The target was the cell division protein ZapA from Pseudomonas.

Target sequence: MNLDDGVEVFSILGNEYSVKAPPGEQQALRQAFGMLERTLAQTKRSHPTLIGDRLLVLAALNLCQRQVELSQGHAHAMDQCKSRIDALVSRCSDTQD

Starting minibinder sequence: MSEELRERLRHGFSREEKEEIARLLAEVFSRSPNPPIGRYQSALLVLALMGEPGAEIEVPPLQ

Co-folded model of the target and the binder:
Amino acid sequence: MNLDDGVEVFSILGNEYSVKAPPGEQQALRQAFGMLERTLAQTKRSHPTLIGDRLLVLAALNLCQRQVELSQGHAHAMDQCKSRIDALVSRCSDTQD
Amino acid sequence: MSEELRERLRHGFSREEKEEIARLLAEVFSRSPNPPIGRYQSALLVLALMGEPGAEIEVPPLQ
Repeated sequence: MNLDDGVEVFSILGNEYSVKAPPGEQQALRQAFGMLERTLAQTKRSHPTLIGDRLLVLAALNLCQRQVELSQGHAHAMDQCKSRIDALVSRCSDTQD
Repeated sequence: MSEELRERLRHGFSREEKEEIARLLAEVFSRSPNPPIGRYQSALLVLALMGEPGAEIEVPPLQ
């Protein structure tokens, strides 16, 4: 009698997070997490010196590319997004000293 | 793992930078060929990027 439907806990980069999905969408949530987790692992292997937010952001970009079929509109938005994120990553290096 | 290291992992970007990244990622994922999966990927990424450890979010149903 203490079951709370729709809440699942996921571990991302060593932290646990809870996500509540609408009924009938838990499979999509699990698929989304599985893709993210696999992409994080692959990104870490390709870029072993990346940690934290930099690793997460690069994995997110890789995940977008993996999911996107080649369409002109989506590819253009991804390229613009990647350029802006790359600029932000460069500034993060300056703030770390 | 030290608490200071965990703090740096979560706050490598400023809050404003994280918000901009979250908005850009959400726009890209909104064009995903599988919209339910794209919504959850965006939610998970925003949570990991901006959320405190143990944070919980509720994803609203599609209209």

All structures and binding outcomes described here were computed, and none was measured.

## Step 1

The replacements p.Ile37Val/p.Tyr40Phe/p.Leu47Ala, in the binder's third helix, were predicted to be neutral relative to the starting design, which remained the template (the best design so far). Val37 kept isoleucine's contacts, and Ala47 largely withdrew from target Tyr17. Phe40, lacking a hydroxyl, lost the hydrogen bond to target Glu25, suggesting that this bond was dispensable.

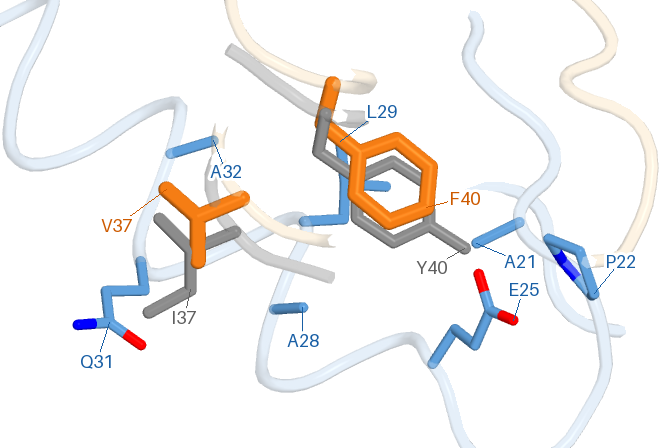
p.Ile37Val/p.Tyr40Phe near target Glu25, Ala28 and Ala32, with old side chains gray, new ones orange and target residues blue. Throughout, dashed lines are the polar contacts of just the one model drawn; a bond that most other predictions lack is treated as absent in the text.

## Step 2

The combination p.Ile21Gly/p.Pro36Val/p.Leu47Met was predicted to diminish binding and was discarded. No reliable bound arrangement emerged. Glycine removed the side chain that had rested on target Val57 and may also have loosened the binder's second helix, although the other replacements could have contributed.

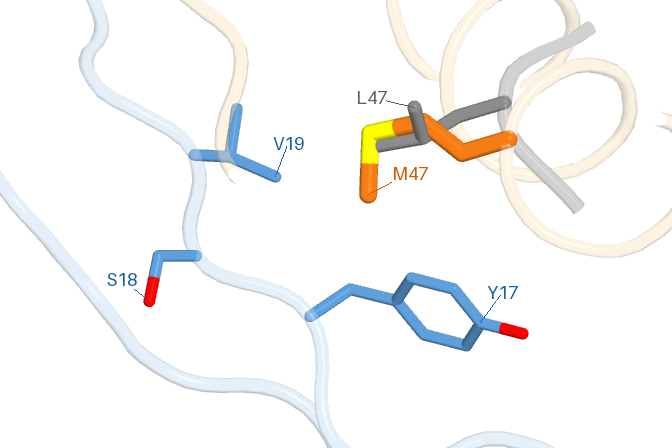
p.Leu47Met near target Tyr17, Ser18 and Val19.

## Step 3

With p.His11Ser/p.Pro33Asp/p.Leu62Arg, predicted binding was unchanged, as was the template. All three original residues, in the binder's first helix and loops, had only grazed the target. Asp33 now met target Ser71, but Ser11 and Arg62 stayed peripheral, where polar side chains are usually easy to accommodate.

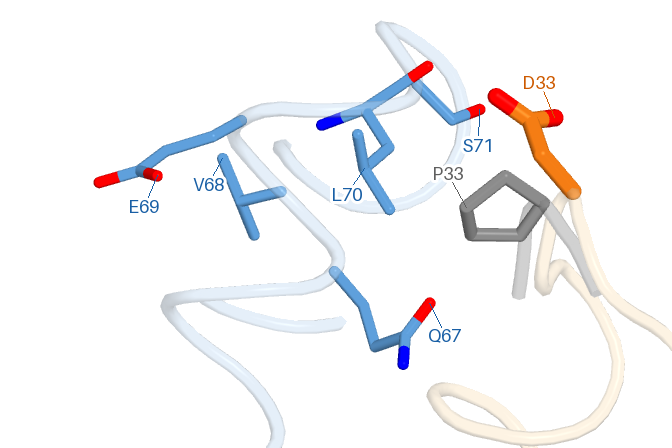
p.Pro33Asp near target Gln67 and Ser71.

## Step 4

The pair p.Pro36Ser/p.Tyr40His was predicted to be neutral and was not retained. In the binder's third helix, Ser36 formed a new hydrogen bond to target Glu25, while His40 preserved the one made by tyrosine. An extra bond may yield little when its partners can also bond to water.

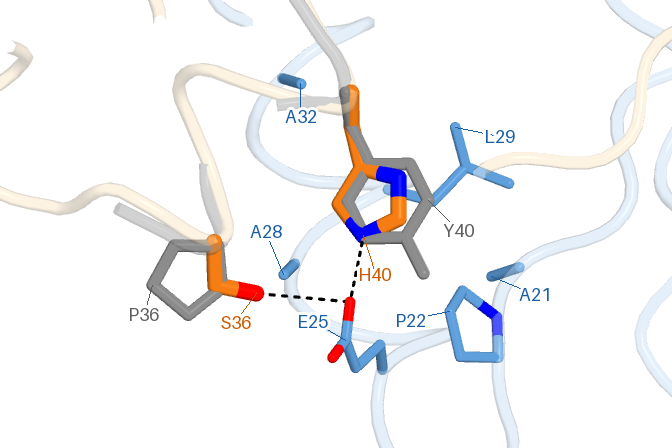
p.Pro36Ser/p.Tyr40His near target Glu25, Ala28 and Leu29.

## Step 5

A large predicted loss followed p.Phe29Lys/p.Arg39Gln/p.Leu47Phe, and the template stood. The complex could not be modelled with confidence. Phe29, in the binder's second helix, had covered target Leu63 and Cys64, so placing a charge against this nonpolar patch was a plausible cause. Added bulk at binder position 47, beside target Tyr17, was another.

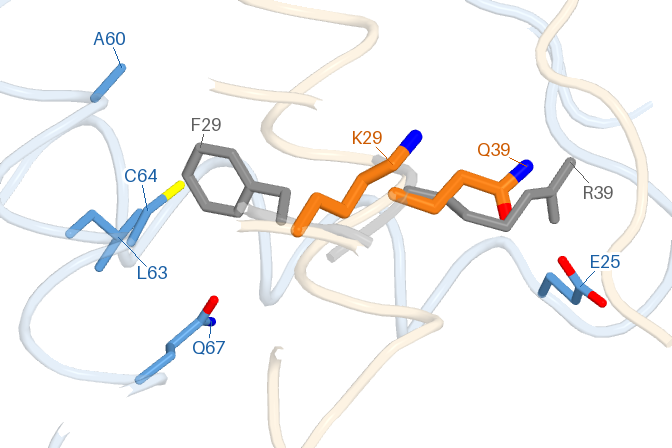
p.Phe29Lys/p.Arg39Gln near target Glu25, Leu63 and Cys64.

## Step 6

The replacements p.Glu20Asp/p.Leu45Ile/p.Gly54Phe made no appreciable difference to predicted binding and were dropped. Ile45 matched leucine's contacts with target Leu36, Leu56 and Ala60, while Asp20 had no lasting partner. With Phe54, the binder's terminal loop shifted along the target strand, giving up its backbone bond to Glu16 but still pairing with Ser18 and Lys20.

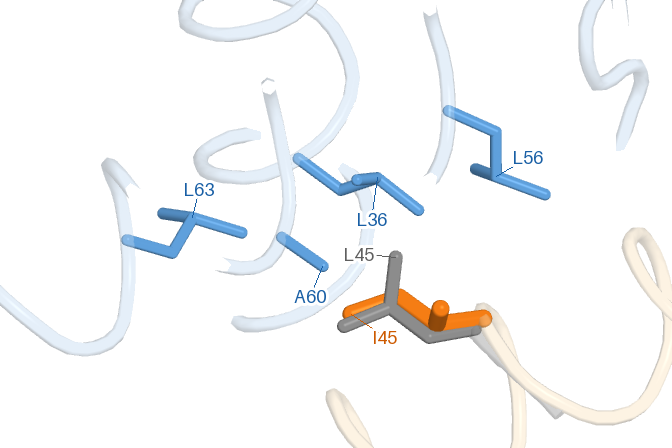
p.Leu45Ile near target Leu36, Leu56 and Ala60.

## Step 7

The combination p.Leu25Ile/p.Val28Thr/p.Pro36Ala was predicted to boost binding and became the template. In the binder's second helix, Ile25 still touched target Ala60, and Thr28 kept target Cys64 but lost Met78 and Cys81. Ala36, like proline, only brushed target Ala28. Elsewhere, binder Leu9 gained a backbone hydrogen bond to target Arg54, and binder Leu45 exchanged target Leu56 for Leu63. The binder may have settled differently, but these contacts did not single out a cause.

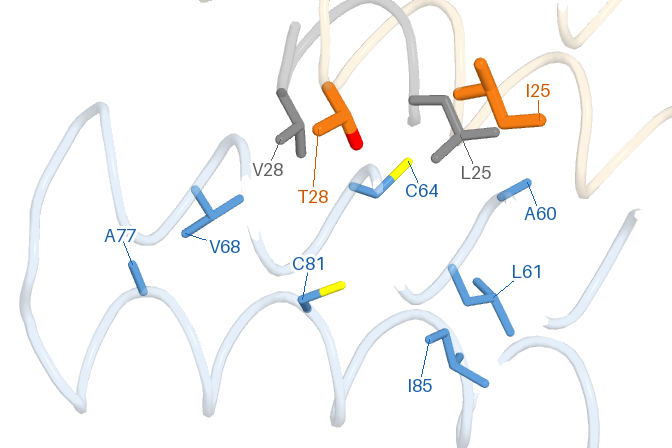
p.Leu25Ile/p.Val28Thr near target Ala60, Cys64 and Cys81.

## Step 8

The pair p.Leu44Tyr/p.Pro61Gln was predicted to be deleterious and was set aside. Leu44, in the binder's third helix, had sat among target Phe10, Leu29, Ala32 and Phe33. Tyrosine also reached Val19 and Leu36 and bonded to the Leu29 backbone, yet its ring may have crowded this hydrophobic pocket. Binder Gln61 kept proline's contact with target Pro22.

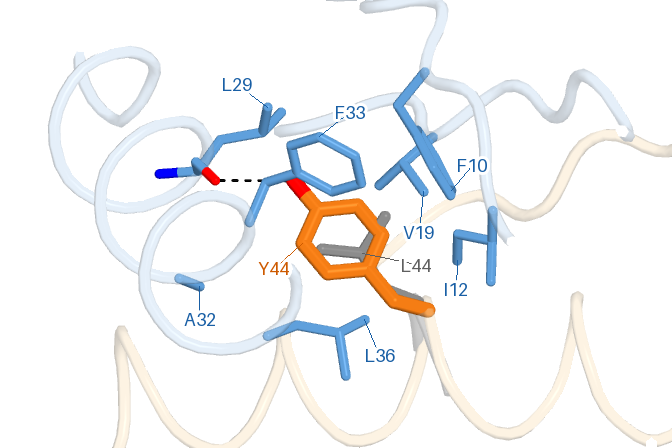
p.Leu44Tyr among target Phe10, Leu29, Ala32 and Phe33.

## Step 9

A predicted gain came with p.Tyr40Ala/p.Leu47Gly, which was carried forward. Ala40 kept only target Leu29, losing tyrosine's wider contacts and its bond to Glu25, while Gly47 scarcely met target Tyr17. Meanwhile, binder Ala36, Leu44 and Ile57 gained contacts with target Glu25, Val19 and Tyr17, respectively. Removing bulk may have let the third helix and terminal loop sit closer to the target.

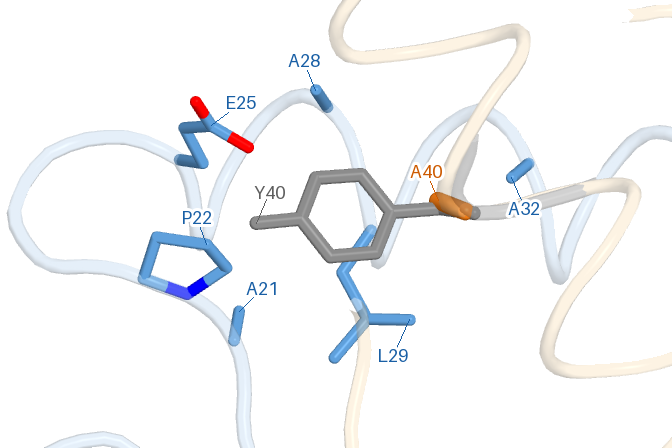
p.Tyr40Ala near target Glu25, Ala28 and Leu29.

## Step 10

Introducing p.Gly47Gln/p.Glu52Ile was predicted to diminish binding, so the template was kept. Both binder positions, in the third helix and the following loop, made only marginal contact with target Tyr17 before and after. The contacts therefore did not explain the loss.

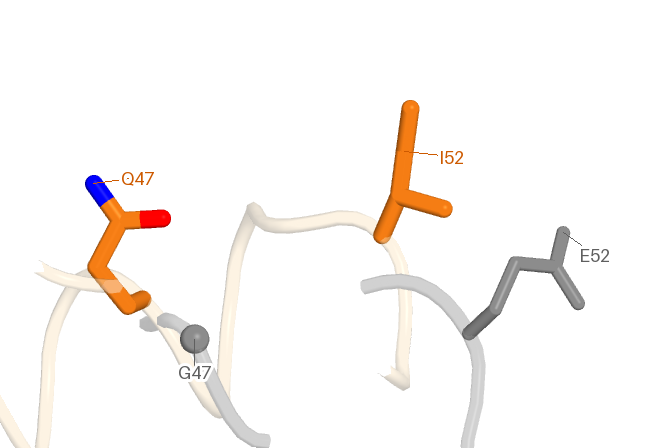
p.Gly47Gln/p.Glu52Ile, with no target residue near enough to be drawn.

## Step 11

The double reversion p.Ala36Pro/p.Ala40Tyr gave a predicted loss and was rejected. Tyr40 recovered its broad contacts and its hydrogen bond to target Glu25. However, binder Leu44 lost target Val19, and binder Val59 lost its backbone bond to target Lys20. The restored residues may have propped the binder away from the target strand.

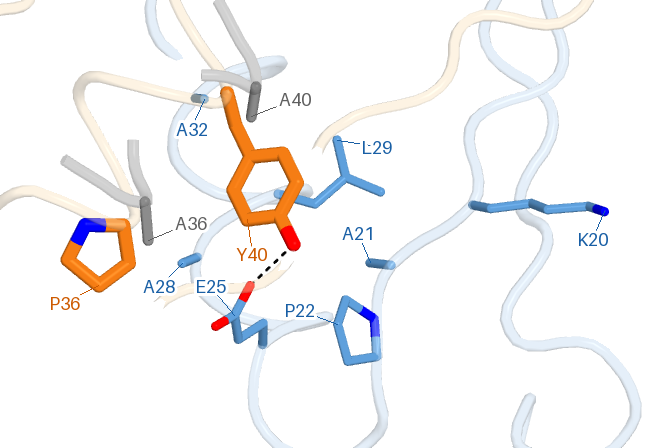
p.Ala36Pro/p.Ala40Tyr near target Lys20, Glu25 and Leu29.

## Step 12

The replacements p.Ile21Thr/p.Leu44Ile were predicted to be deleterious and were not kept. The smaller, more polar Thr21 nearly lost touch with target Val57. Ile44, branched closer to the backbone than leucine, retained target Leu29 and Phe33 but lost Val19 and Ala32. Weaker packing at either site could have accounted for the result.

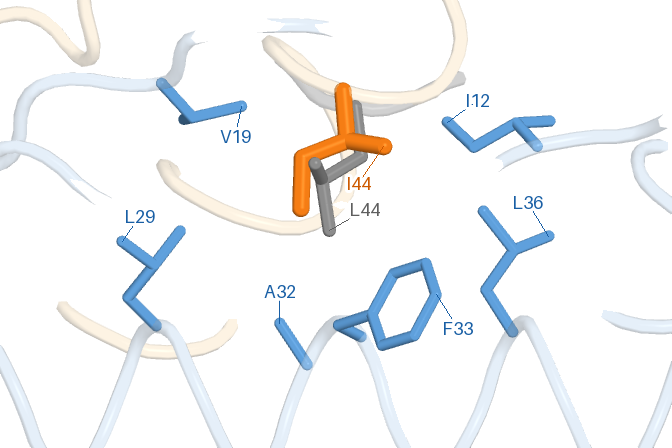
p.Leu44Ile among target Val19, Leu29, Ala32 and Phe33.

## Step 13

Predicted binding held steady with p.Leu45Met/p.Glu52Val, leaving the template in place. The flexible Met45 added target Leu36 to leucine's partners, Ala60 and Leu63, preserving the nonpolar character of the site. Binder Val52 remained at the fringe of target Tyr17.

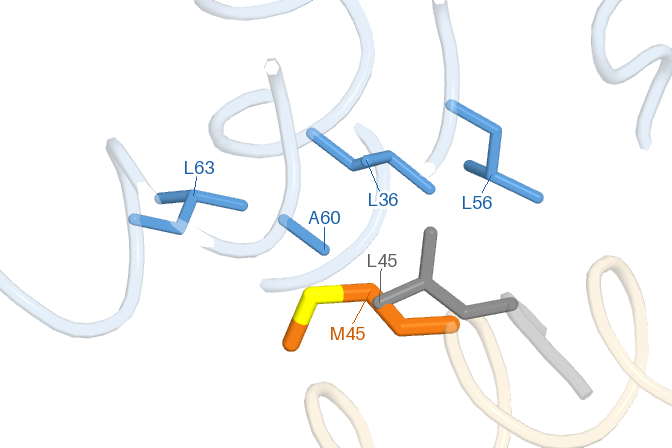
p.Leu45Met near target Leu36, Ala60 and Leu63.

## Step 14

The pair p.Leu45Trp/p.Glu56Thr was predicted to be neutral and was not adopted. Trp45 kept leucine's contacts and extended to target Leu36, Thr39, Leu40, Leu56 and Ala59, while Thr56, in the terminal loop, drew back from target Ser18. Binder position 45 apparently had room for a large ring, without a net benefit here.

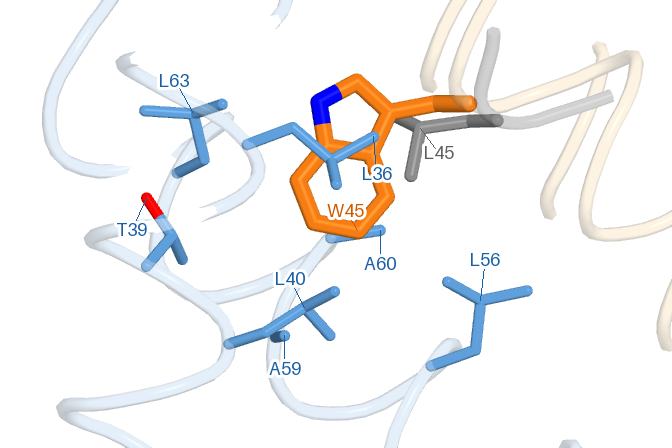
p.Leu45Trp near target Leu36, Thr39, Leu40 and Leu63.

## Step 15

A predicted loss accompanied p.Ala40Ser/p.Leu44Phe/p.Leu49Phe, all in the third helix, and the template stayed. Ser40 still met target Leu29, Phe44 added target Phe10, Ile12 and Leu36, and Phe49 moved from target Leu56 to Asp53 and Val57. Binder Thr28 and Phe29 both lost target Gln67, suggesting that the larger rings had displaced other parts of the interface.

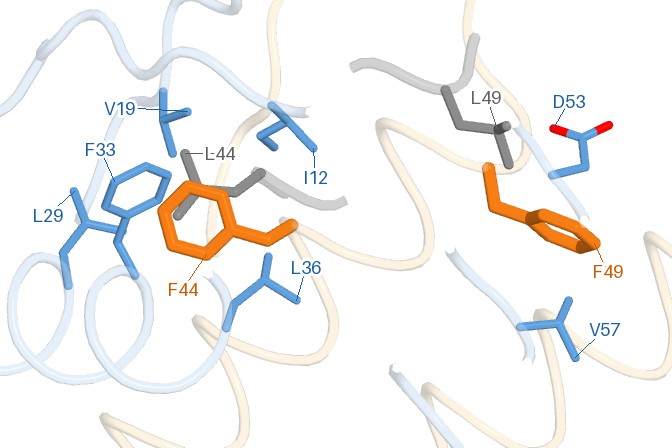
p.Leu44Phe/p.Leu49Phe near target Ile12, Phe33, Asp53 and Val57.

## Step 16

The combination p.Arg10Ala/p.Gln41Leu left predicted binding about the same and was dropped. Ala10, in the first helix, lost a backbone hydrogen bond to target Arg54. Leu41, in the third, kept target Ala32 and traded Met35 for Leu36 and Leu63. Better hydrophobic packing may have offset the lost bond, or neither mattered much.

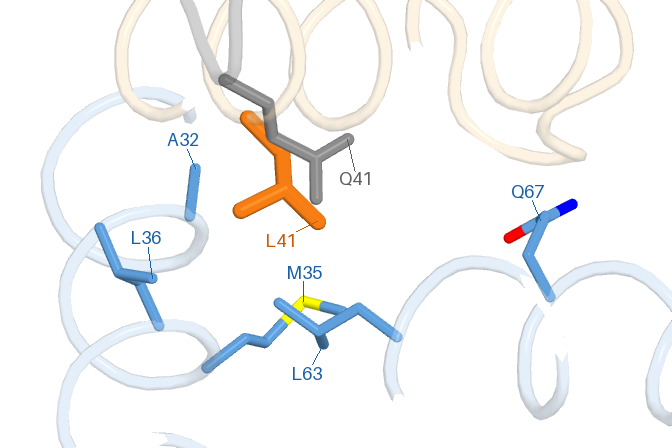
p.Gln41Leu near target Ala32, Met35, Leu36 and Leu63.

## Step 17

The replacements p.Phe29Met/p.Ile37Thr/p.Gly47Ile were predicted to diminish binding and were discarded. Met29 kept phenylalanine's partners, and Thr37 exchanged target Ala28 and Gln31 for Ala32. Ile47 rested against target Tyr17, but binder Ile57 lost that residue and binder Leu44 lost target Val19. Both contacts had appeared in step 9, hinting that bulk at position 47 interfered with them.

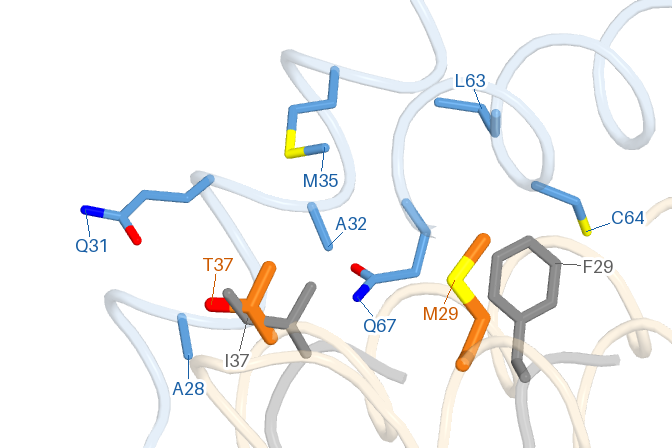
p.Phe29Met/p.Ile37Thr near target Gln31, Ala32, Leu63 and Cys64.

## Step 18

The pair p.Ile37Tyr/p.Glu52Pro was predicted to boost binding and became the template. Tyr37 lay against target Gln31 and Ala32, whereas isoleucine had met Ala28 and Gln31, and binder Gln41 gained a hydrogen bond to the target Ala32 backbone. Pro52 stayed marginal to target Tyr17 but may have stiffened its loop. Either replacement could have been responsible.

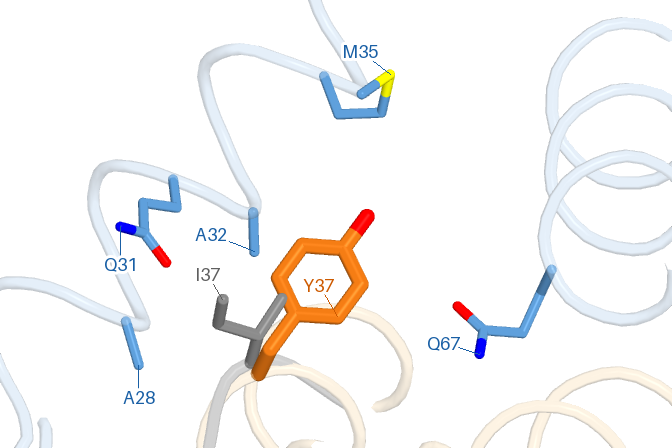
p.Ile37Tyr near target Ala28, Gln31 and Ala32.

## Step 19

The replacements p.His11Asn/p.Arg31Gln were predicted to be neutral, and the template was unchanged. These positions, in the binder's first and second helices, only skimmed target Arg54 and Ser71, respectively, before and after. Exchanging polar residues at the rim apparently mattered little.

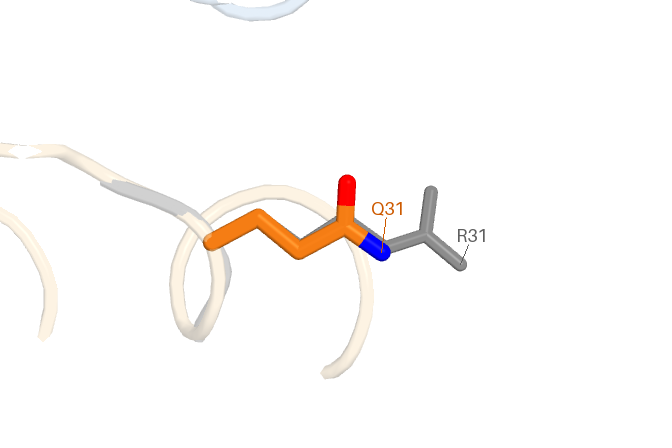
p.His11Asn/p.Arg31Gln is represented here by p.Arg31Gln alone, with no target residue near enough to be drawn.

## What the predictions favor

The best design came from step 18 and carried p.Leu25Ile/p.Val28Thr/p.Pro36Ala/p.Ile37Tyr/p.Tyr40Ala/p.Leu47Gly/p.Glu52Pro. It was predicted to bind far better than the starting design, with a confidently modelled interface.

Final sequence: MSEELRERLRHGFSREEKEEIARLIAETFSRSPNPAYGRAQSALLVGALMGPPGAEIEVPPLQ

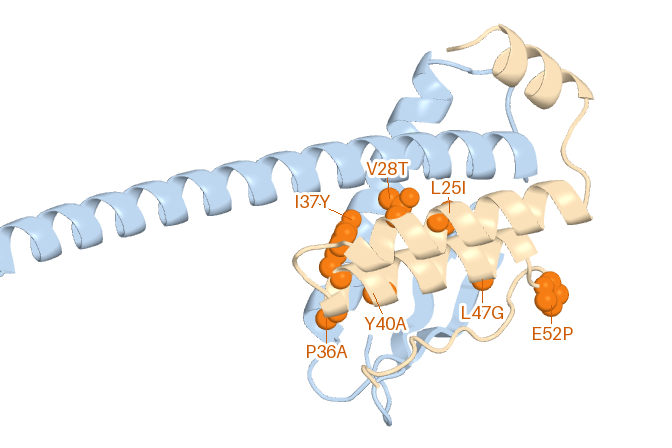
The final complex, with the target pale blue, the binder pale orange and side chains that differ from the start as orange spheres.

The predictions favored a hydrophobic core, with binder Ile21 on target Val57, Ile25 on Ala60, Phe29 on Leu63 and Cys64, and Leu44 among Val19, Leu29, Ala32 and Phe33. Binder position 45 accepted nonpolar side chains of varied size. Around this core, binder Ile57 and Val59 paired with the target strand at Ser18 and Lys20 through their backbones, and binder Lys18 formed a salt bridge with target Asp53.

Because replacements always came in groups, individual preferences remained inferences. The favored binder had small residues at positions 36, 40 and 47, threonine at 28, tyrosine at 37 and proline at 52. The predictions argued against shrinking Ile21, putting a charge at 29, exchanging Leu44 for an aromatic or beta-branched residue, and restoring bulk at 47. Overall, they favored close nonpolar packing that left room for backbone pairing with the target strand.